# Editing a minibinder against a MoaD/ThiS family protein

The target is a MoaD/ThiS family protein from Bacillota.

Target sequence: MVRVLFFAGIREITRAKETRVAAGSVEELLRELAARYGPKFQSAVYGPDGLSREAILILNGRHLAHLPDGLKTKLVPGDTVSIFPLVAGG

Starting binder: GPLDEEKILRVHVRDKDGNTMNMVMPKSVIKTLKQARQFAKAIIDDMVPDVPEEERVGVLVTMYYPADGITIRVTQDGKIIKVEVIKTEPQQ

Modelled complex:
């Protein structure tokens, strides 16, 4: 199980500060979260050009842009993913 | 691999109970003082929602730009988010 932490406006959508997801990769985790929390979550974290446009994703303290495999990064039990809203509004 | 110090931002969070969180990201993600305040406020609001001002000392967000010699410290003092900008003077 991967621990997922939700911050600020993301937490308002999920109505939870954290959840746990069985997922083998970041992209699998995001698909499960979108299925679990619905279109509001999807709209909050995906833009027209993908995730990095609408949210800040941190895996074990490292931003998605610093992960060599990006969304295909493998996840293991005990990993922590933190999801923040983008700080620069439209 | 090693991260390019010229292009990173390091974030350290300490809550009132002594728990810590450390993050590293491209500094392009948070480029302005306004963006830094918004990001830090998101963290603080989730940890310390309307607590008395004496409890604010326990929640600290430090945003550290190593190559620029800039540290931004953000704390909540009552309903006010305090922002302090610290310039690091290099040893010659």
């Amino acid at each position: 199980m991967v621990r997922v932490l939700f911050f600020a406006g993301i937490r308002e959508i999920t109505r939870a500060k954290e959840t746990r997801v069985a997922a083998g990769s970041v992209e699998e985790l995001l698909r499960e979260l979108a299925a679990r929390y619905g279109p509001k979550f999807q709209s909050a974290v995906y833009g027209p050009d993908g995730l990095s446009r609408e949210a800040i994703l941190i895996l074990n303290g490292r931003h998605l842009a610093h992960l060599p495999d990006g969304l295909k990064t493998k996840l293991v039990p005990g990993d922590t993913v933190s999801i923040f809203p983008l700080v620069a509004g439209g | 691999g090693p991260l390019d110090e010229e292009k990173i931002l390091r974030v350290h969070v300490r809550d009132k109970d002594g728990n810590t969180m450390n993050m590293v990201m491209p500094k392009s993600v948070i480029k302005t003082l306004k963006q830094a305040r918004q990001f830090a406020k998101a963290i603080i609001d989730d940890m310390v929602p309307d607590v008395p001002e004496e409890e604010r000392v326990g929640v600290l967000v430090t945003m550290y730009y190593p190559a620029d010699g800039i540290t931004i410290r953000v704390t909540q003092d009552g309903k006010i988010i305090k922002v302090e900008v610290i310039k690091t003077e290099p040893q010659q």

None of these binders has been made or tested, so every structure and outcome here is computed rather than measured.

## Mutant 1: M21L/V24S/M25H

All three edits fall in the binder's second strand. M21 has no stable contact with the target. V24 pairs its backbone with target G61 and H63 and rests against R62, while M25 packs against H63.

With these edits in place, the binder is predicted to bind far worse than the incumbent, the best design so far, which here is the starting binder. No reliable bound structure emerges. Serine is a weaker strand former than valine and histidine is more polar than methionine, so the pairing may suffer, but no single edit can be blamed.

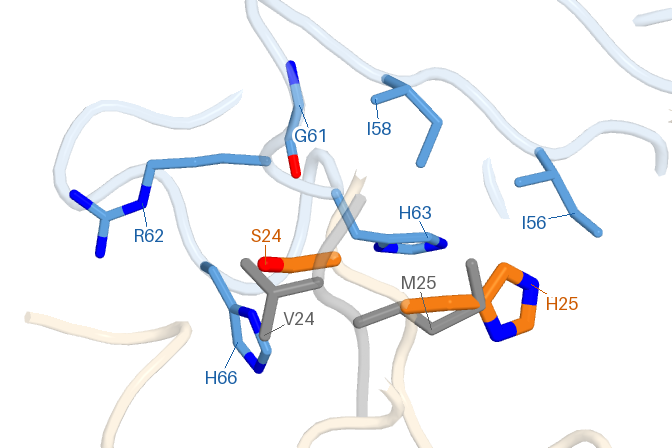
V24S and M25H, laid onto the earlier design's pose near target G61, R62 and H63, with old side chains gray, new ones orange and target residues blue. Dashes in these pictures mark polar contacts in a single prediction; only those that persist from model to model count as bonds in the text.

## Mutant 2: V29Y

Binder V29 sits in a loop and packs against target I56 and H63.

Where V29Y is made, predicted affinity slips. Tyrosine keeps both partners, reaches target L86 and forms a hydrogen bond with H63. These added contacts do not explain the loss, though the larger ring may be awkward to accommodate.

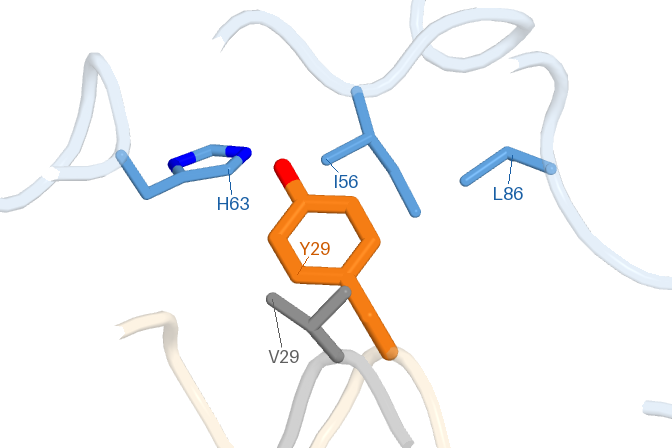
V29Y beside target I56, H63 and L86.

## Mutant 3: L3N/Q35I/Q38S

Binder L3, in a loop near the N-terminus, lies against target H66. Q35 and Q38, in the binder's first helix, both lean on target V87.

The expectation is that this set weakens binding. N3 now hydrogen-bonds to H66, as does the backbone of binder P2. However, I35 shifts to target A88, S38 only grazes A88, and binder F39 also loses V87. The new polar contacts probably fail to repay the lost packing around V87.

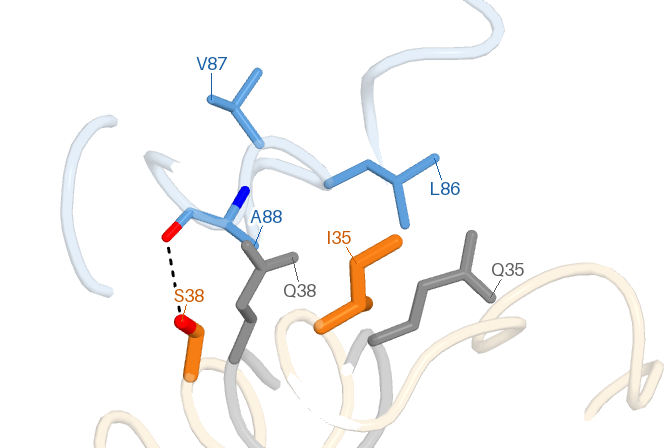
Q35I and Q38S near target L86, V87 and A88.

## Mutant 4: P26E

Binder P26, at the end of the second strand, nestles against target H63, A65 and H66.

For predicted binding, P26E is very harmful, and the binder can no longer be placed on the target with confidence. Proline restrains the backbone and offers a compact nonpolar ring to the histidines. A flexible, charged glutamate presumably does neither job.

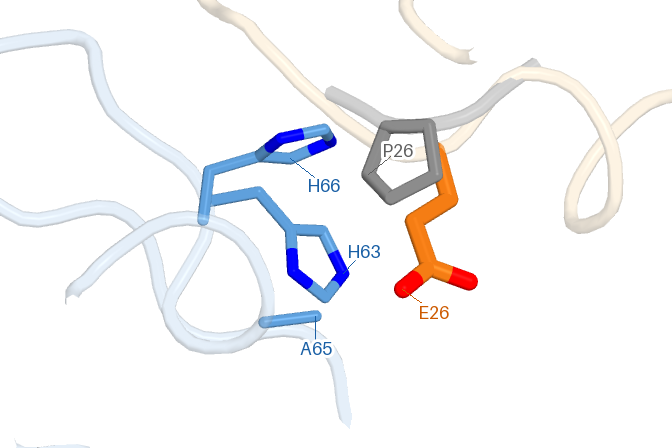
P26E near target H63, A65 and H66.

## Mutant 5: M23Q/P26D/Q35Y

In the binder's second strand, M23 covers target I58 and F84, and P26 meets H63, A65 and H66. In the helix, Q35 touches target V87.

Compared with the incumbent, this mutant is predicted to bind much more loosely, with no dependable docked arrangement. Losing the proline could be enough, given mutant 4. Putting a polar amide over I58 and F84 may add to the cost, but the edits cannot be separated.

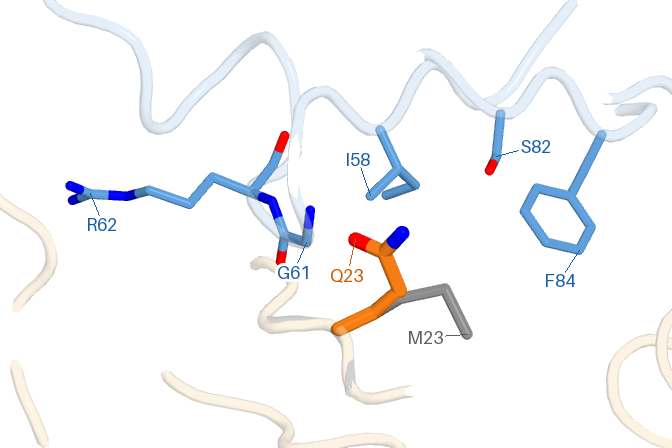
M23Q, laid onto the earlier design's pose near target I58 and F84.

## Mutant 6: V29L/F39V/A42V

Binder V29 touches target I56 and H63. In the helix, F39 spans target I56, F84 and V87, and A42 just brushes F7 and A8.

With these edits, the modelled binder plausibly binds far worse, and its position on the target becomes uncertain. All three remain hydrophobic, which suggests a problem of shape. Valine cannot fill the space of a phenyl ring, and two new β-branched residues may unsettle the helix.

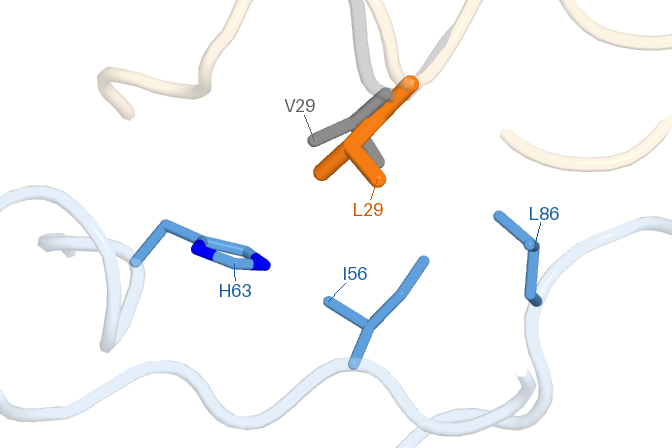
V29L near target I56, H63 and L86.

## Mutant 7: P49D

Binder P49 lies in the loop after the first helix and makes no lasting contact with the target.

Where P49D is made, predicted affinity climbs, and this mutant becomes the incumbent. D49 makes only glancing contact with target K17, too little to explain the gain. Removing proline may let the loop settle differently, and an acid may suit the nearby positive charge.

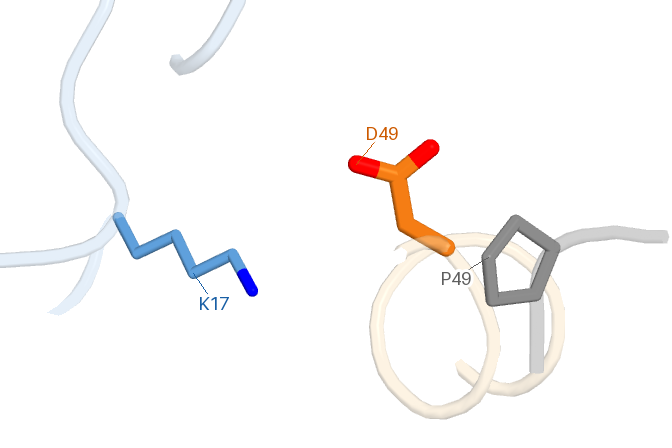
P49D near target K17.

## Mutant 8: V29Y

This edit returns, now alongside D49. Binder V29 still rests on target I56 and H63.

The prediction is that V29Y weakens binding here too. The ring again adds target L86, and binder Q35 gains a hydrogen bond to the backbone of target V87. Meanwhile binder F39 loses target I56, and binder D50 loses its salt bridge to target K17. The tyrosine seems to gain contacts at the expense of other residues.

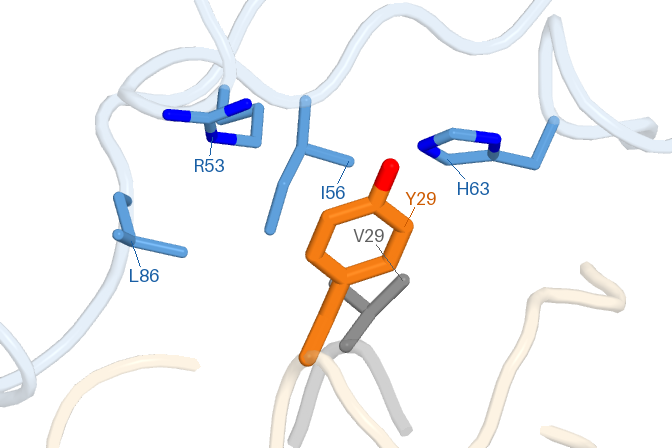
V29Y among target I56, H63 and L86.

## Mutant 9: V29Y/D46F/V51E

Binder V29 packs against target I56 and H63. D46, at the end of the helix, touches target F7, hydrogen-bonds to the backbone of A8 and forms a salt bridge with R11. Binder V51, in a loop, has no consistent target partner.

For predicted binding, the combination is beneficial, and all three edits carry forward. F46 lies against target L5, F7 and K17, and its backbone hydrogen-bonds to K17. Y29 again reaches L86, E51 stays out of contact, and binder Q35 bonds to the backbone of target A88.

Since V29Y alone fared worse, the likeliest source of the gain is F46 covering nonpolar surface, despite the loss of both the D46 and D50 salt bridges. No mutant isolates that edit, however.

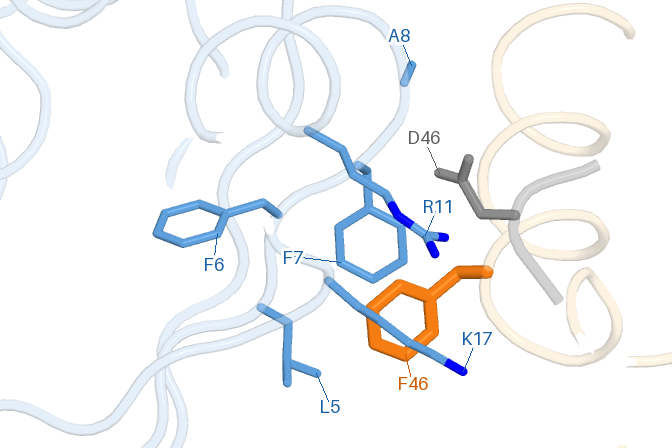
D46F near target L5, F7, R11 and K17.

## Mutant 10: I8P/Y29V/F46Y

Binder I8, in the first strand, skims target H66. Y29 touches target I56, H63 and L86, and F46 touches L5, F7 and K17.

Compared with the incumbent, these edits produce roughly equivalent predicted binding and are not kept. Y46 retains the ring contacts and adds target F6 and a hydrogen bond to E18. V29 gives up L86, P8 still skims H66, and binder L3 loses H66. Gains and losses may cancel, but Y29 appears dispensable in this setting.

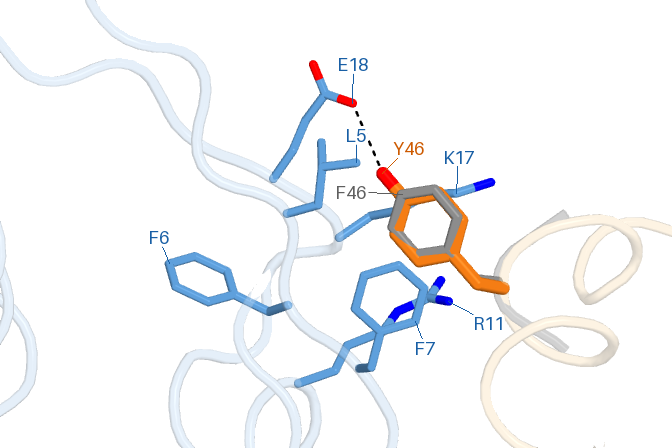
F46Y near target L5, F6, F7, K17 and E18.

## Mutant 11: F39Y

Binder F39 projects from the helix onto target I56, F84 and V87.

With F39Y in place, the modelled binder plausibly binds about the same, so F39 stays. Tyrosine preserves the packing and hydrogen-bonds to the backbone of target P85 and V87, while binder Q35 loses its bond to target A88. The ring probably does the main work, and the new bonds may merely repay the cost of taking a hydroxyl out of water.

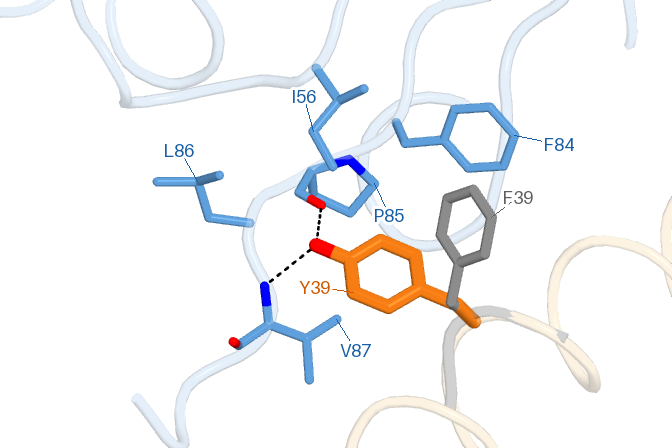
F39Y near target I56, F84, P85 and V87.

## Mutant 12: P26S

In the incumbent, binder P26 packs against target H63 and H66.

Where P26S is made, predicted affinity falls steeply. Serine loses H63 and scarcely reaches H66. Because a small neutral residue fares badly, as glutamate did, charge alone cannot be the problem. Proline's ring and backbone restraint are the likelier requirements.

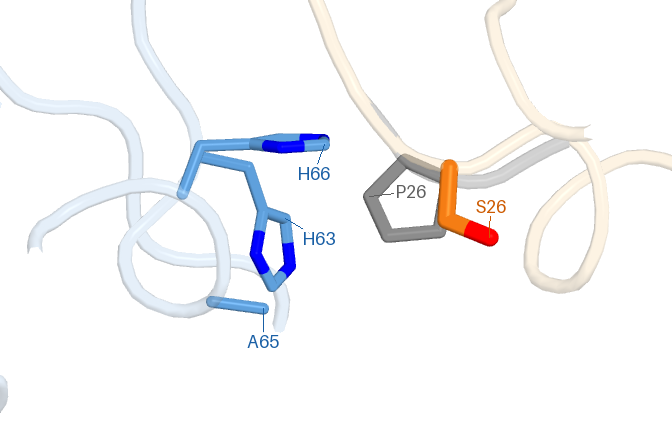
P26S near target H63, A65 and H66.

## Mutant 13: F46H

Binder F46 lies against target L5, F7 and K17, with a backbone hydrogen bond to K17.

The expectation is that F46H leaves binding essentially unchanged, and the incumbent stands. Histidine keeps all those contacts, and binder D50 regains its salt bridge with target K17. The site seems to accept a flat ring even when it is fairly polar, although the salt bridge could mask a small cost.

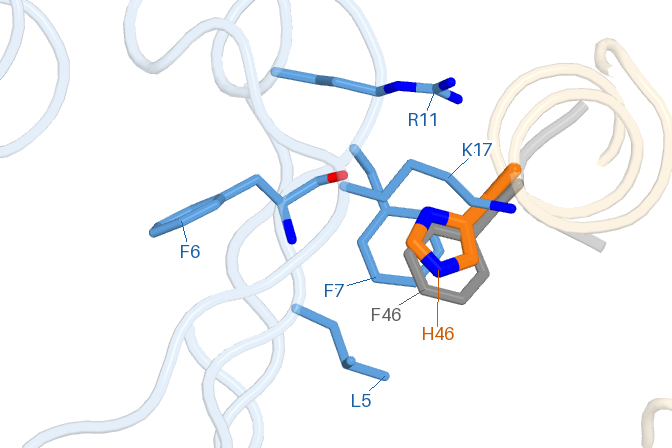
F46H near target L5, F7 and K17.

## Mutant 14: L3N/Q35M/F39L

Binder L3 touches target H66. Q35 packs against target V87 and hydrogen-bonds to the backbone of A88 and G89, while F39 covers I56, F84 and V87.

For predicted binding, these edits are harmful. N3 loses H66, and L39 retains only F84. M35 lies along target V87, A88 and G89 but cannot replace the amide's hydrogen bonds. Binder I30 picks up V87, apparently without making good the losses, and any of the three edits could contribute.

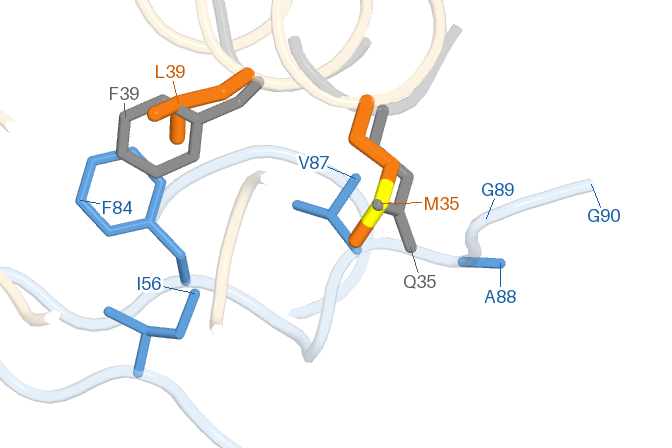
Q35M and F39L near target I56, F84, V87, A88 and G89.

## Mutant 15: T32S/F46W/V57T

Binder T32 and V57 sit in loops without persistent target contacts. F46 packs against target L5, F7 and K17.

Compared with the incumbent, this set produces tighter predicted binding, and all three edits are kept. W46 holds the same partners and adds hydrogen bonds to the backbone of target F6 and K17. S32 touches target G90, binder Y29 hydrogen-bonds to target H63, and T57 makes no steady contact.

Tryptophan's broad ring and NH donor plausibly suit a nonpolar patch bordered by exposed backbone, but the credit belongs to the set.

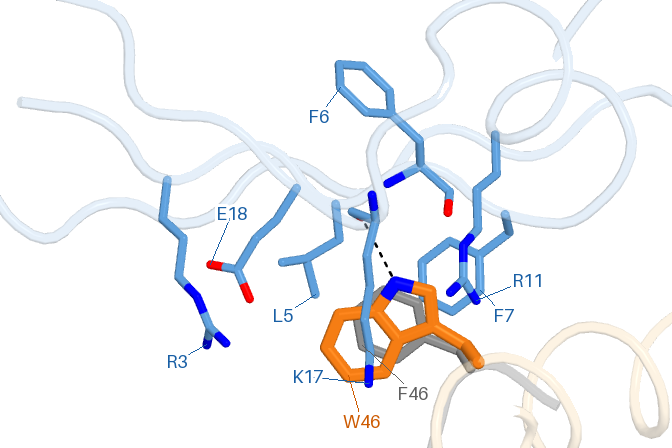
F46W near target L5, F6, F7 and K17.

## Mutant 16: D49Q

Binder D49 now rests against target R11 and forms a salt bridge with it.

With D49Q in place, the modelled binder plausibly binds the same, and D49 is retained. Glutamine still touches R11, while neighboring binder D50 takes over the salt bridge. Position 49 therefore need not be charged, perhaps because another acid can stand in. The gain in mutant 7 may have owed more to removing proline.

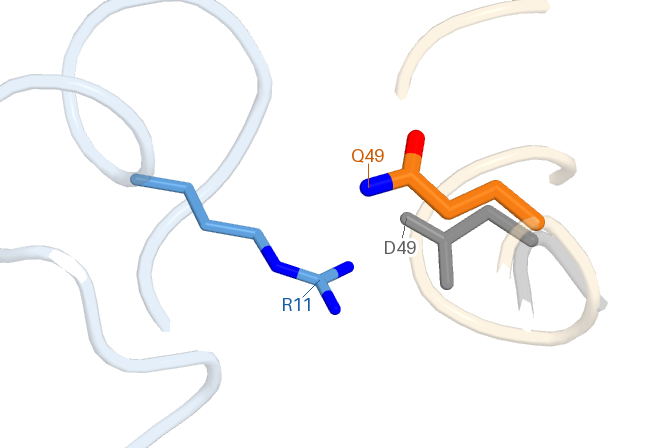
D49Q beside target R11.

## Mutant 17: M25L

Binder M25, in the second strand, packs against target I58 and H63.

Where M25L is made, predicted affinity is preserved, and the incumbent keeps its place. Leucine holds H63 and exchanges I58 for I56. A medium-sized nonpolar side chain seems able to serve against either isoleucine.

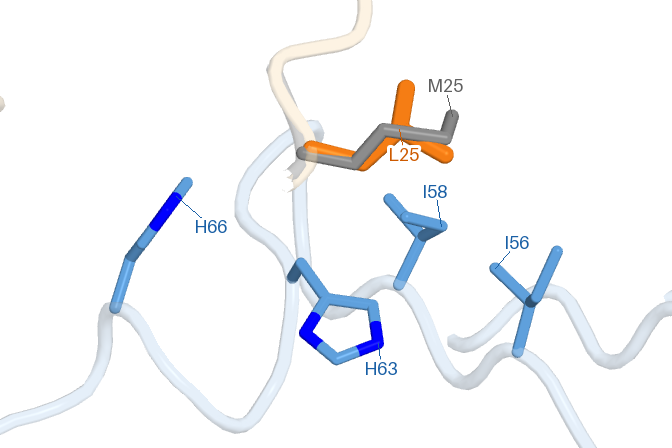
M25L near target I56, I58 and H63.

## What this target wants from a binder

The best design is mutant 15, which carries V29Y/T32S/F46W/P49D/V51E/V57T. Its modelled interface is confident, and it is predicted to bind far better than the starting binder.

Final binder: GPLDEEKILRVHVRDKDGNTMNMVMPKSYIKSLKQARQFAKAIIDWMVDDEPEEERTGVLVTMYYPADGITIRVTQDGKIIKVEVIKTEPQQ

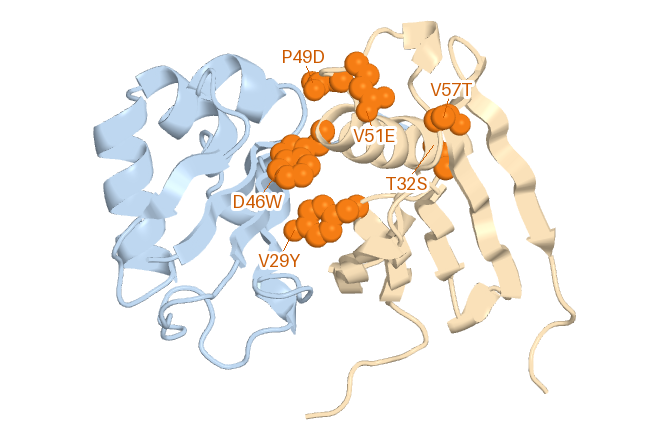
The whole final complex, with the target pale blue, the binder pale orange and side chains that differ from the start as orange spheres.

The predictions favor a binder strand that pairs with the backbone of target G61 and H63 through position 24. Binder M23 and either methionine or leucine at 25 supply nonpolar packing beside it. Proline at 26, against target H63 and H66, is the clearest requirement.

Along the binder's helix, they favor phenylalanine or tyrosine at 39 over target F84 and V87, with I43 also on F84. Glutamines at 35 and 38 can both pack against target V87 and hydrogen-bond to the backbone just beyond it. Position 46 suits an aromatic ring against target L5, F7 and K17, with tryptophan in the best design. Position 49 accepts aspartate or glutamine, with an acid in that loop available to target R11.

The predictions argue against replacing P26 and, less certainly because the edits came in groups, against shrinking F39, removing the helix glutamines or making the paired strand more polar. They also discourage enlarging V29 to tyrosine on its own: it adds contacts, yet is predicted to weaken binding.